# Minibinder design against a DUF7146 domain protein

The target is a DUF7146 domain-containing protein from Sphingomonadaceae, and the sequence used here may be a single domain of it. The site is made largely of loops, including an N-terminal stretch rich in prolines and aromatic residues, with parts of nearby strands and helices alongside.

Target sequence: MAWFYAAPWPTFAPPLTIERLWSQAQSVPGTLGERYLGSRFLLPVPGDVRFHPRCPHGAKPNTVFKPALLVAVREGQRLVALQRIFLDPETARYTAKATIGSLGMGAWRGGGIGPTIGLAEGFETAWAWSRINNLPCWATLGSRRFGLVTIPDSVTELILAGDYDTAGRRAVNRASHRYASDNRLIRVDFPKGYKDWAQMLEALEAQKRGGGGEG

The starting binder has 69 residues: QDDDFDYDWFLSKEEHKKLMAEFAKQLTPEQFKLFKEYYEEAKKRYGIDEWTKEQLEILFEFFKKLLKQ

This is the structural model for those sequences.
């Protein structure tokens, strides 16, 4: 166990920049962000995602402004961070991901909530799992944050939807111990045969298109 | 102006390195090794990819409190 596991940790106030970026952003349909999501089979557009046509990236004085998908991270009702997924205007593929703010115990929760939810590391993997399973799935936006994201008591079944690798198995194991509760069933779900749930979704969609060609 | 944007801006790679060197001057080599471990865990705990000067200074002040315990 690391020497700092019980150490005090600071709380960071959300920068005013977060609210400004979010308010400047627009809905995703009709934007480059929709093309990105569509190319990943991640439509319909989930909640708590917006598109920013000129999102700042990098430190002054070398700040560059690029189109980005903004993924909102909330702690309770508070917006505490934004993951910015920067997009290539020509290809609609992402070129970089960066988080502004402090994730704290928050998550992306745009897929909703119910008595059963999934928990995944990435935004794309969370929404992919949700599309495959027709259940809400939250994104932690970091493997170390499995077990740190606050899960409400109303969630009586939590499905840890980890990446299919050594780091994903470790994250799921830690979270299983941390989320255990008398009134909560913990289950584990890995995208067997694929690196992550987004890759699995893409493979499933490719199979549908190939199979459709035979009909 | 559209590009005149905000005050919580992130450290460049050079600024980050410079600030870490300033912290190292306030610590023994062994203490700085411990601070780097604390910092790496903080990155994962908070999910911070790009640090502001204020955030990193606050983290360092908390670390210094730990050294007094």

All structures and effects described here come from computer modelling of the interface, and none from experiment. Each variant is made from the best design so far and compared with it. At the outset, the model cannot place the binder on the target with any certainty.

## The binder's N-terminal loop and helices

F5Y, in the binder's N-terminal loop, leaves predicted affinity about the same. The replacement adds a hydroxyl to an aromatic ring, but neither version docks reliably, so there are no trustworthy contacts to compare. F5 stays.

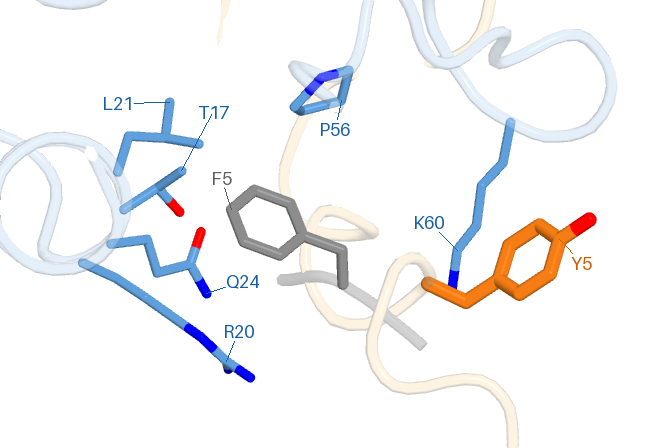
F5Y near target T17, R20, Q24 and K60, with the old side chain in gray, the new one in orange and target residues in blue. Each close-up shows one of several predicted models, with close polar atoms joined by dashes; some don't hold up in repeat predictions, and the text doesn't count them.

D8A/E37Q/E50S is neither favored nor disfavored by the calculation. It removes acidic groups from the binder's N-terminal loop, helix 2 and the loop after that helix. Making the binder less negative in this way leaves its placement unresolved, and the replacements are dropped.

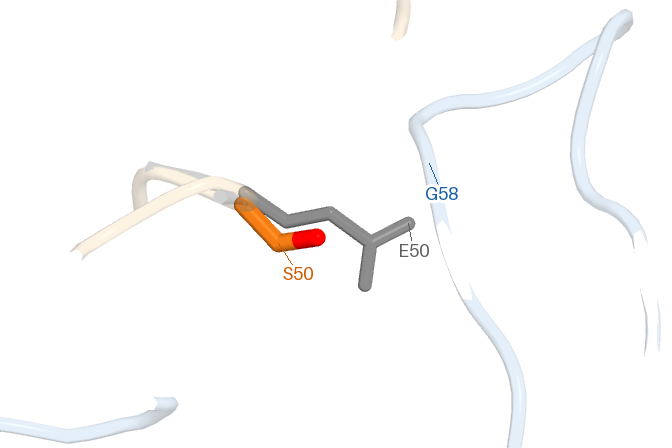
E50S beside target G58, with the old binder laid onto the new pose.

L34W/R45M/D49F comes out behind in the prediction. It puts a bulky ring and a methionine into helix 2 and another ring into the following loop. The extra nonpolar surface yields no dependable binding mode, so contacts cannot explain the loss, and no single replacement can be blamed. The starting design remains the best so far.

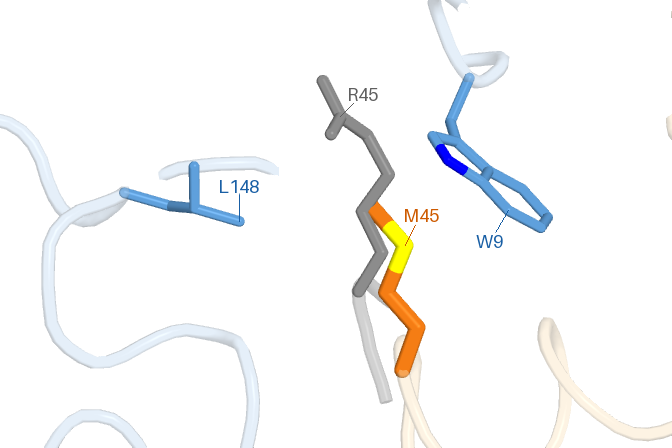
R45M with target W9 and L148.

## Around target K60 and F12

With K13L, in binder helix 1, predicted affinity increases. The binder now takes up a defined position, with L13 resting against target A59 and its backbone hydrogen-bonded to the backbone of target K60. Leucine plausibly suits the small nonpolar surface of alanine, and it also removes a positive charge from beside a target lysine. K13L is carried forward.

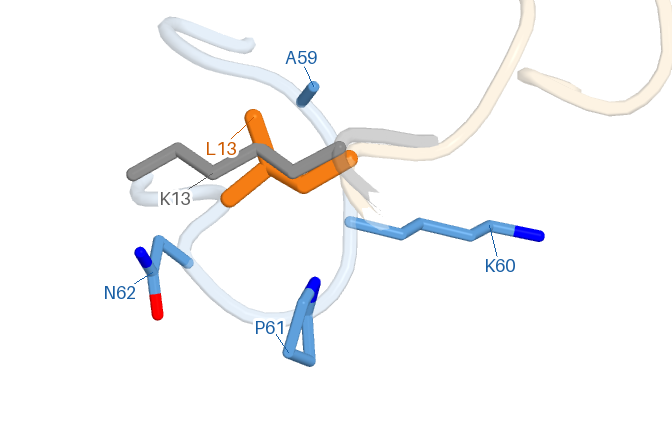
K13L among target A59, K60, P61 and N62, with the old binder laid onto the new pose.

D8A, now tried alone, is predicted to be harmful. In the best design so far, binder D8 forms a salt bridge with target K60. Alanine cannot make that charge pair, and the model no longer settles on a placement. The same replacement was part of a neutral variant earlier, but that was on a binder with no defined interface to lose. D8 is retained.

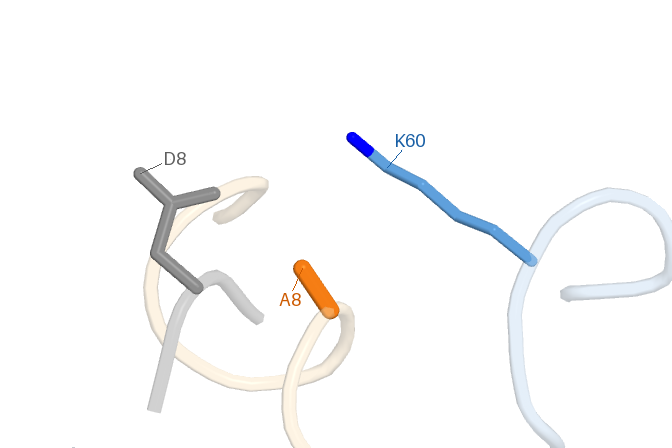
D8A next to target K60.

The I48L variant is less likely to bind, by the model. Binder I48, in the loop after helix 2, lies against target F12 and S102, whereas the leucine version has no reliable docked structure. The two side chains are equal in size and similarly nonpolar, which suggests that shape matters here. Isoleucine branches closer to the backbone and may fit the surface or steady the loop better. It stays.

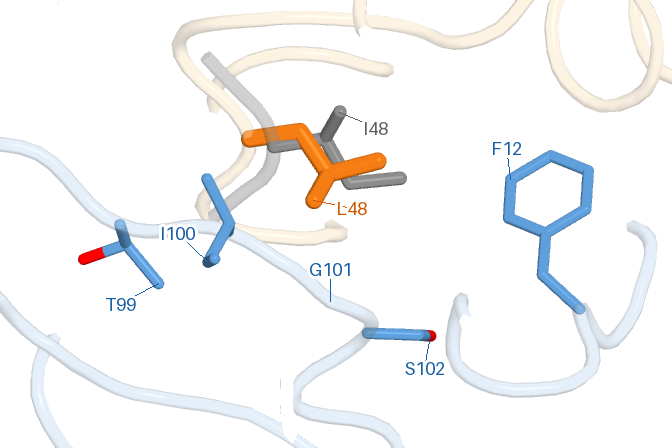
I48L with target F12 and the stretch from T99 to S102.

The calculation disfavors D8E. Glutamate keeps the negative charge of binder D8 and reaches one carbon farther, yet the defined pose, with its salt bridge to target K60, is lost. Together with D8A, this suggests that the position needs both the charge and the short reach of aspartate, which is again kept.

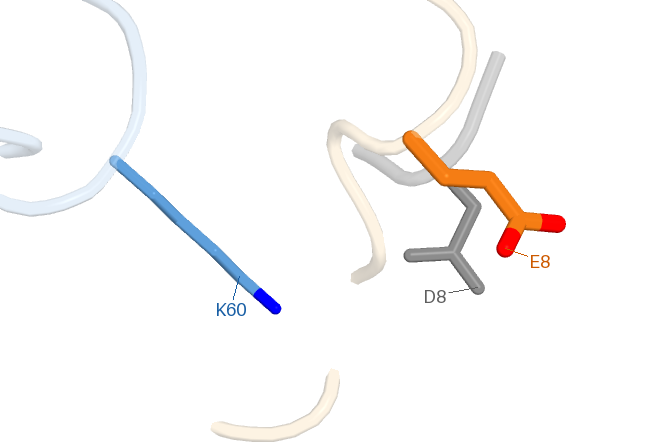
D8E next to target K60.

## Along the target's N-terminal stretch and R144

W9E/R45M/Y46N brings a large increase in predicted affinity. In the binder's N-terminal loop, W9 simply lay against target L16 and T17. E9 touches target P15 and L16 and adds hydrogen bonds to the backbone of L16 and T17 and to the T17 side chain. These target residues sit at the start of a helix, where exposed backbone NH groups are natural partners for a carboxylate.

In binder helix 2, R45 lay against target W9 and L148. M45 keeps the tryptophan contact, meets target R144 in place of L148, and hydrogen-bonds through its backbone to target R145. A neutral, flexible chain may sit more easily than arginine beside these positive residues. Binder N46 gives up the tyrosine's contacts with target W9 and P10, including a hydrogen bond to the P10 backbone, but still touches F12 and keeps the backbone pairing with L103.

Elsewhere, binder D2 gains a salt bridge with target R54, and binder E41 meets target Y5. The gain cannot be assigned to any one replacement, and all three are carried forward.

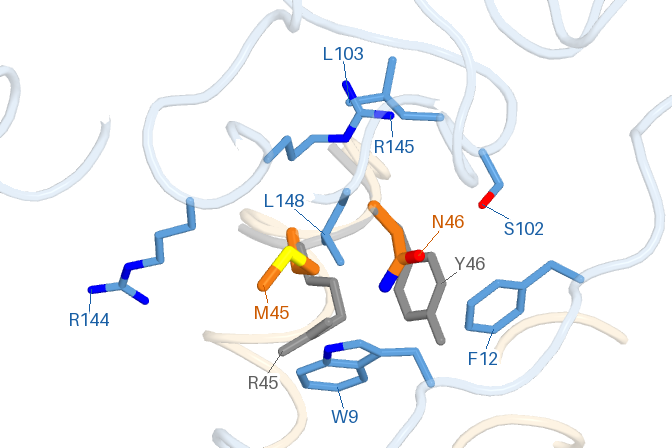
Y46N and R45M with target W9, F12, S102, L103, R144, R145 and L148.

Predicted affinity decreases with M45K. Binder K45 keeps the contact with target W9 and the backbone hydrogen bond to R145, but trades R144 for L148, resembling the original arginine. A likely reading is that a positive side chain is unwelcome beside the target's arginines. This supports methionine over lysine at the position, and M45 stays.

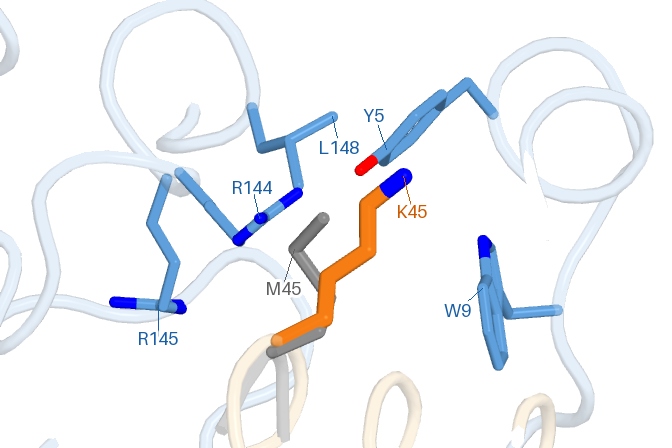
M45K with target Y5, W9, R144, R145 and L148.

F62Y, in binder helix 3, is predicted to be harmless but no help. Either ring lies along target P8, W9 and P10, a good nonpolar surface for an aromatic side chain. The tyrosine adds a hydrogen bond to the backbone of target A7, while the salt bridge between binder D2 and target R54 disappears. An added hydrogen bond evidently need not improve the whole interface, and F62 is kept.

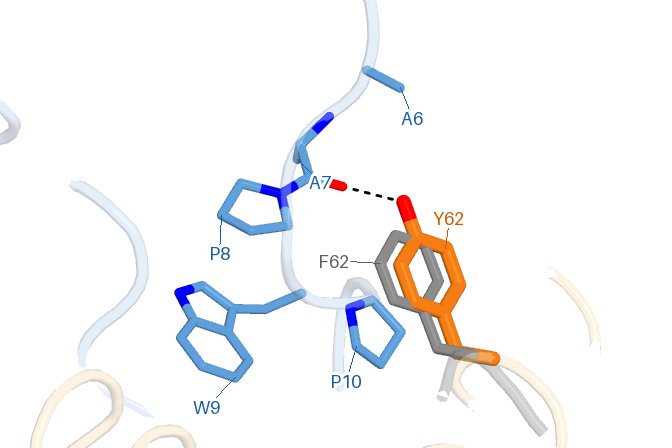
F62Y along target A6, A7, P8, W9 and P10.

K44L makes no real difference to the prediction. Binder K44, in helix 2, has no lasting contact with the target, and leucine only grazes target R144. Unlike its neighbor at 45, this position seems too peripheral for its charge to matter much. The replacement is not adopted.

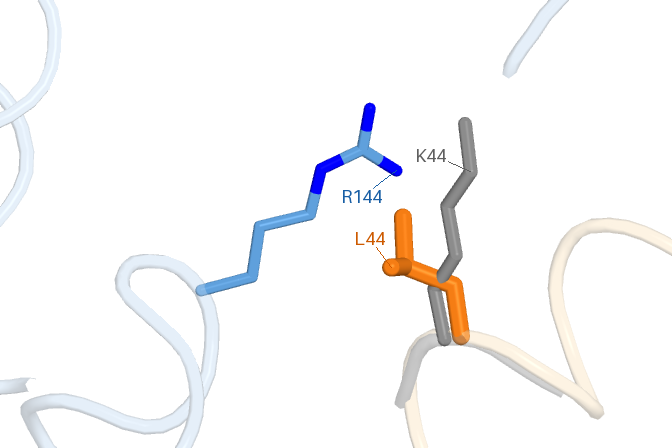
K44L near target R144.

## Beside target T99 and G58

D49N, in the binder loop after helix 2, is favored by the calculation. D49 touched target A98 and hydrogen-bonded to the backbone of T99, including a backbone-to-backbone bond. N49 keeps a hydrogen bond to the T99 backbone but loses the backbone pairing and the A98 contact. Binder E50 newly meets target G58, while the contacts of binder D2 with target R54 and binder W51 with target F12 are lost.

These changes do not clearly explain the gain. One possibility is that a neutral amide, which can both donate and accept hydrogen bonds, suits the target's backbone better than a carboxylate of the same size. D49N joins the best design so far.

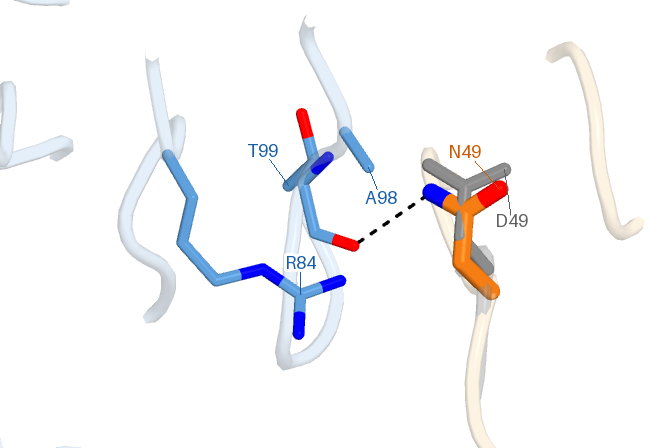
D49N with target R84, A98 and T99.

L13F/N49Q/Q55M is predicted to be harmful. In binder helix 1, F13 keeps the contact with target A59 and the backbone bond to K60, but touches N62 where leucine touched P61. The longer binder Q49 lies against target A98 and T99 without the hydrogen bond that asparagine made. In helix 3, M55 meets target F12 just as glutamine did.

Binder M45, N46 and W51 gain contacts with target L148, S102 and F12 respectively, and binder E50 leaves target G58. The lost hydrogen bond at 49 or the shifted fit at 13 could be responsible, but this variant cannot separate them. None of the replacements is kept.

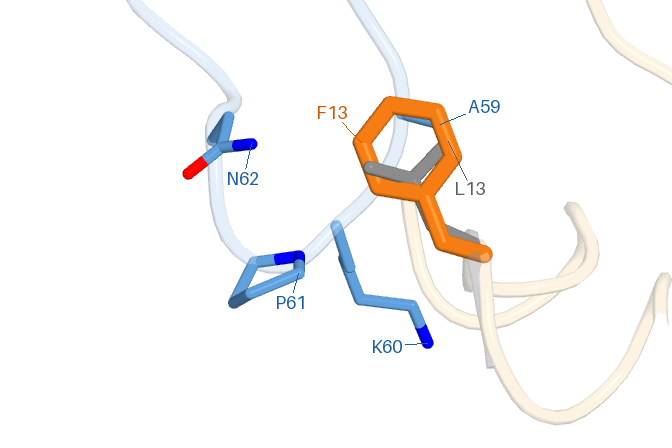
L13F with target A59, K60, P61 and N62.

G47M/N49E/L67I falls far behind in the prediction. Binder G47 only brushes target T99, I100, G101 and L103, whereas methionine presses against L103 and L141. Binder E49 exchanges the hydrogen bond to the T99 backbone for one to target H57 and a contact with A98. At 67, in helix 3, either side chain makes only slight contact with target W3.

Binder N46 loses its backbone pairing with target L103 and bonds to S102 instead, while binder F5 and Y7 gain contacts with target F65 and I100. Adding a side chain at the glycine may displace the loop from the target's backbone, though the longer, charged residue at 49 could also contribute. The variant is discarded.

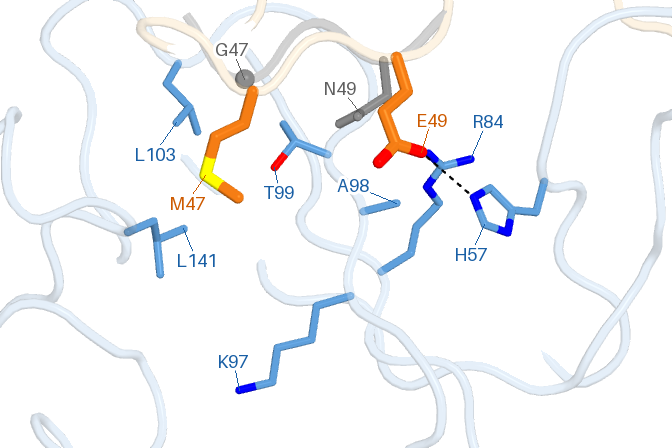
N49E and G47M with target H57, R84, A98, T99, L103 and L141.

With I48G, the binder is far less likely to bind, by the model. Removing the side chain gives up the contacts with target F12 and S102 and leaves only a faint touch on T99. Binder N49 also loses its hydrogen bond to the T99 backbone, and binder M45 leaves target R144.

A new backbone bond from binder G47 to target T99 does not compensate, nor do contacts from binder Y7 to target I100 and binder W51 to target F12. Taken with I48L, this suggests that isoleucine supplies both the bulk and the shape that position this loop. I48 stays.

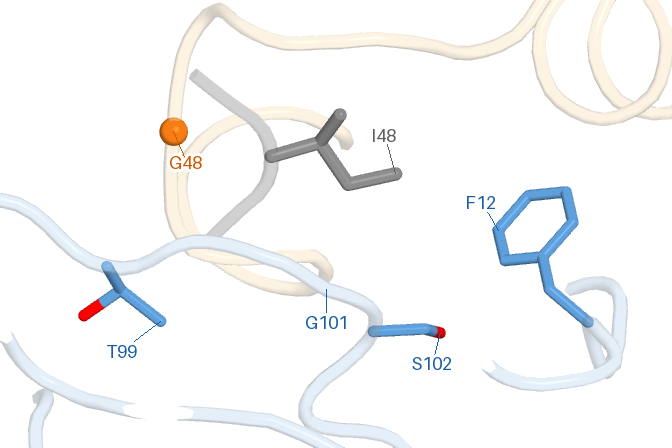
I48G with target F12, T99, G101 and S102.

Y7H, in the binder's N-terminal loop, comes out about level in the prediction. Histidine keeps the tyrosine's contacts with target P56 and T63 but lacks its hydrogen bond to the G58 backbone. That bond appears dispensable as long as a ring occupies the spot. Y7 is retained.

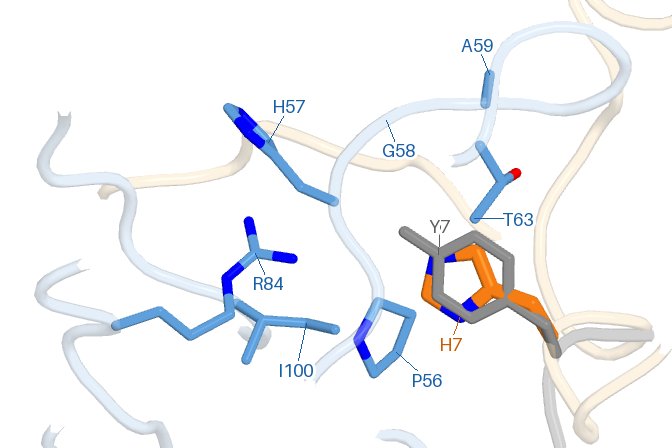
Y7H with target P56, H57, G58, A59 and T63.

## The whole interface

The best design overall carries W9E/K13L/R45M/Y46N/D49N. It comes out far ahead of the start in the prediction, and its interface is modelled with confidence.

Final sequence: QDDDFDYDEFLSLEEHKKLMAEFAKQLTPEQFKLFKEYYEEAKKMNGINEWTKEQLEILFEFFKKLLKQ

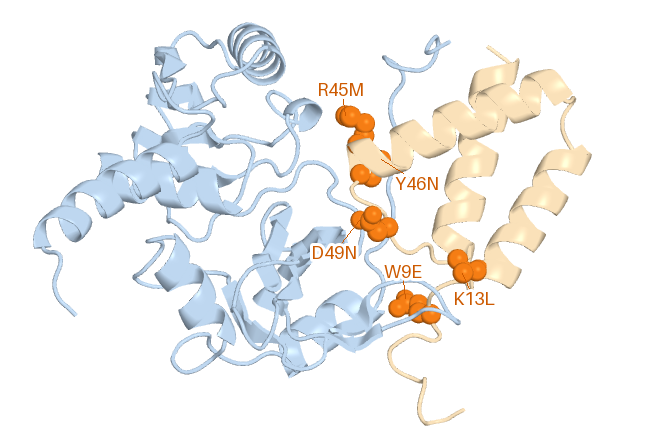
The final complex, with the target in pale blue, the binder in pale orange and the side chains that differ from the start as orange spheres.

The predictions favor a binder that covers the target's aromatic, proline-rich N-terminal stretch with largely nonpolar side chains. Binder Y38, A42 and M45 gather around target W9, F62 lies along P8 to P10, and I48, I58 and L59 meet F12. Of these, isoleucine at 48 and a neutral methionine at 45 have the most direct support, while 62 accepts either phenylalanine or tyrosine.

Around that patch, the predictions favor leucine at binder position 13 against target A59 and P61, aspartate at 8 for target K60, and asparagine at 49 for the T99 backbone. Glutamate at 9, bonding to target L16 and T17, and asparagine at 46, pairing with the L103 backbone, are supported only as part of a combined change. Binder E41 and E50 form modelled salt bridges with target R144 and R84, though neither is tested alone.

The calculations argue against lysine at binder position 45, against lengthening or removing the acid at 8, and against reshaping or removing the side chain at 48. Larger residues at 47 and 49 also warrant caution, although they appear only in combinations. The replacements tried at 7, 44 and 62 are tolerated but offer no predicted gain.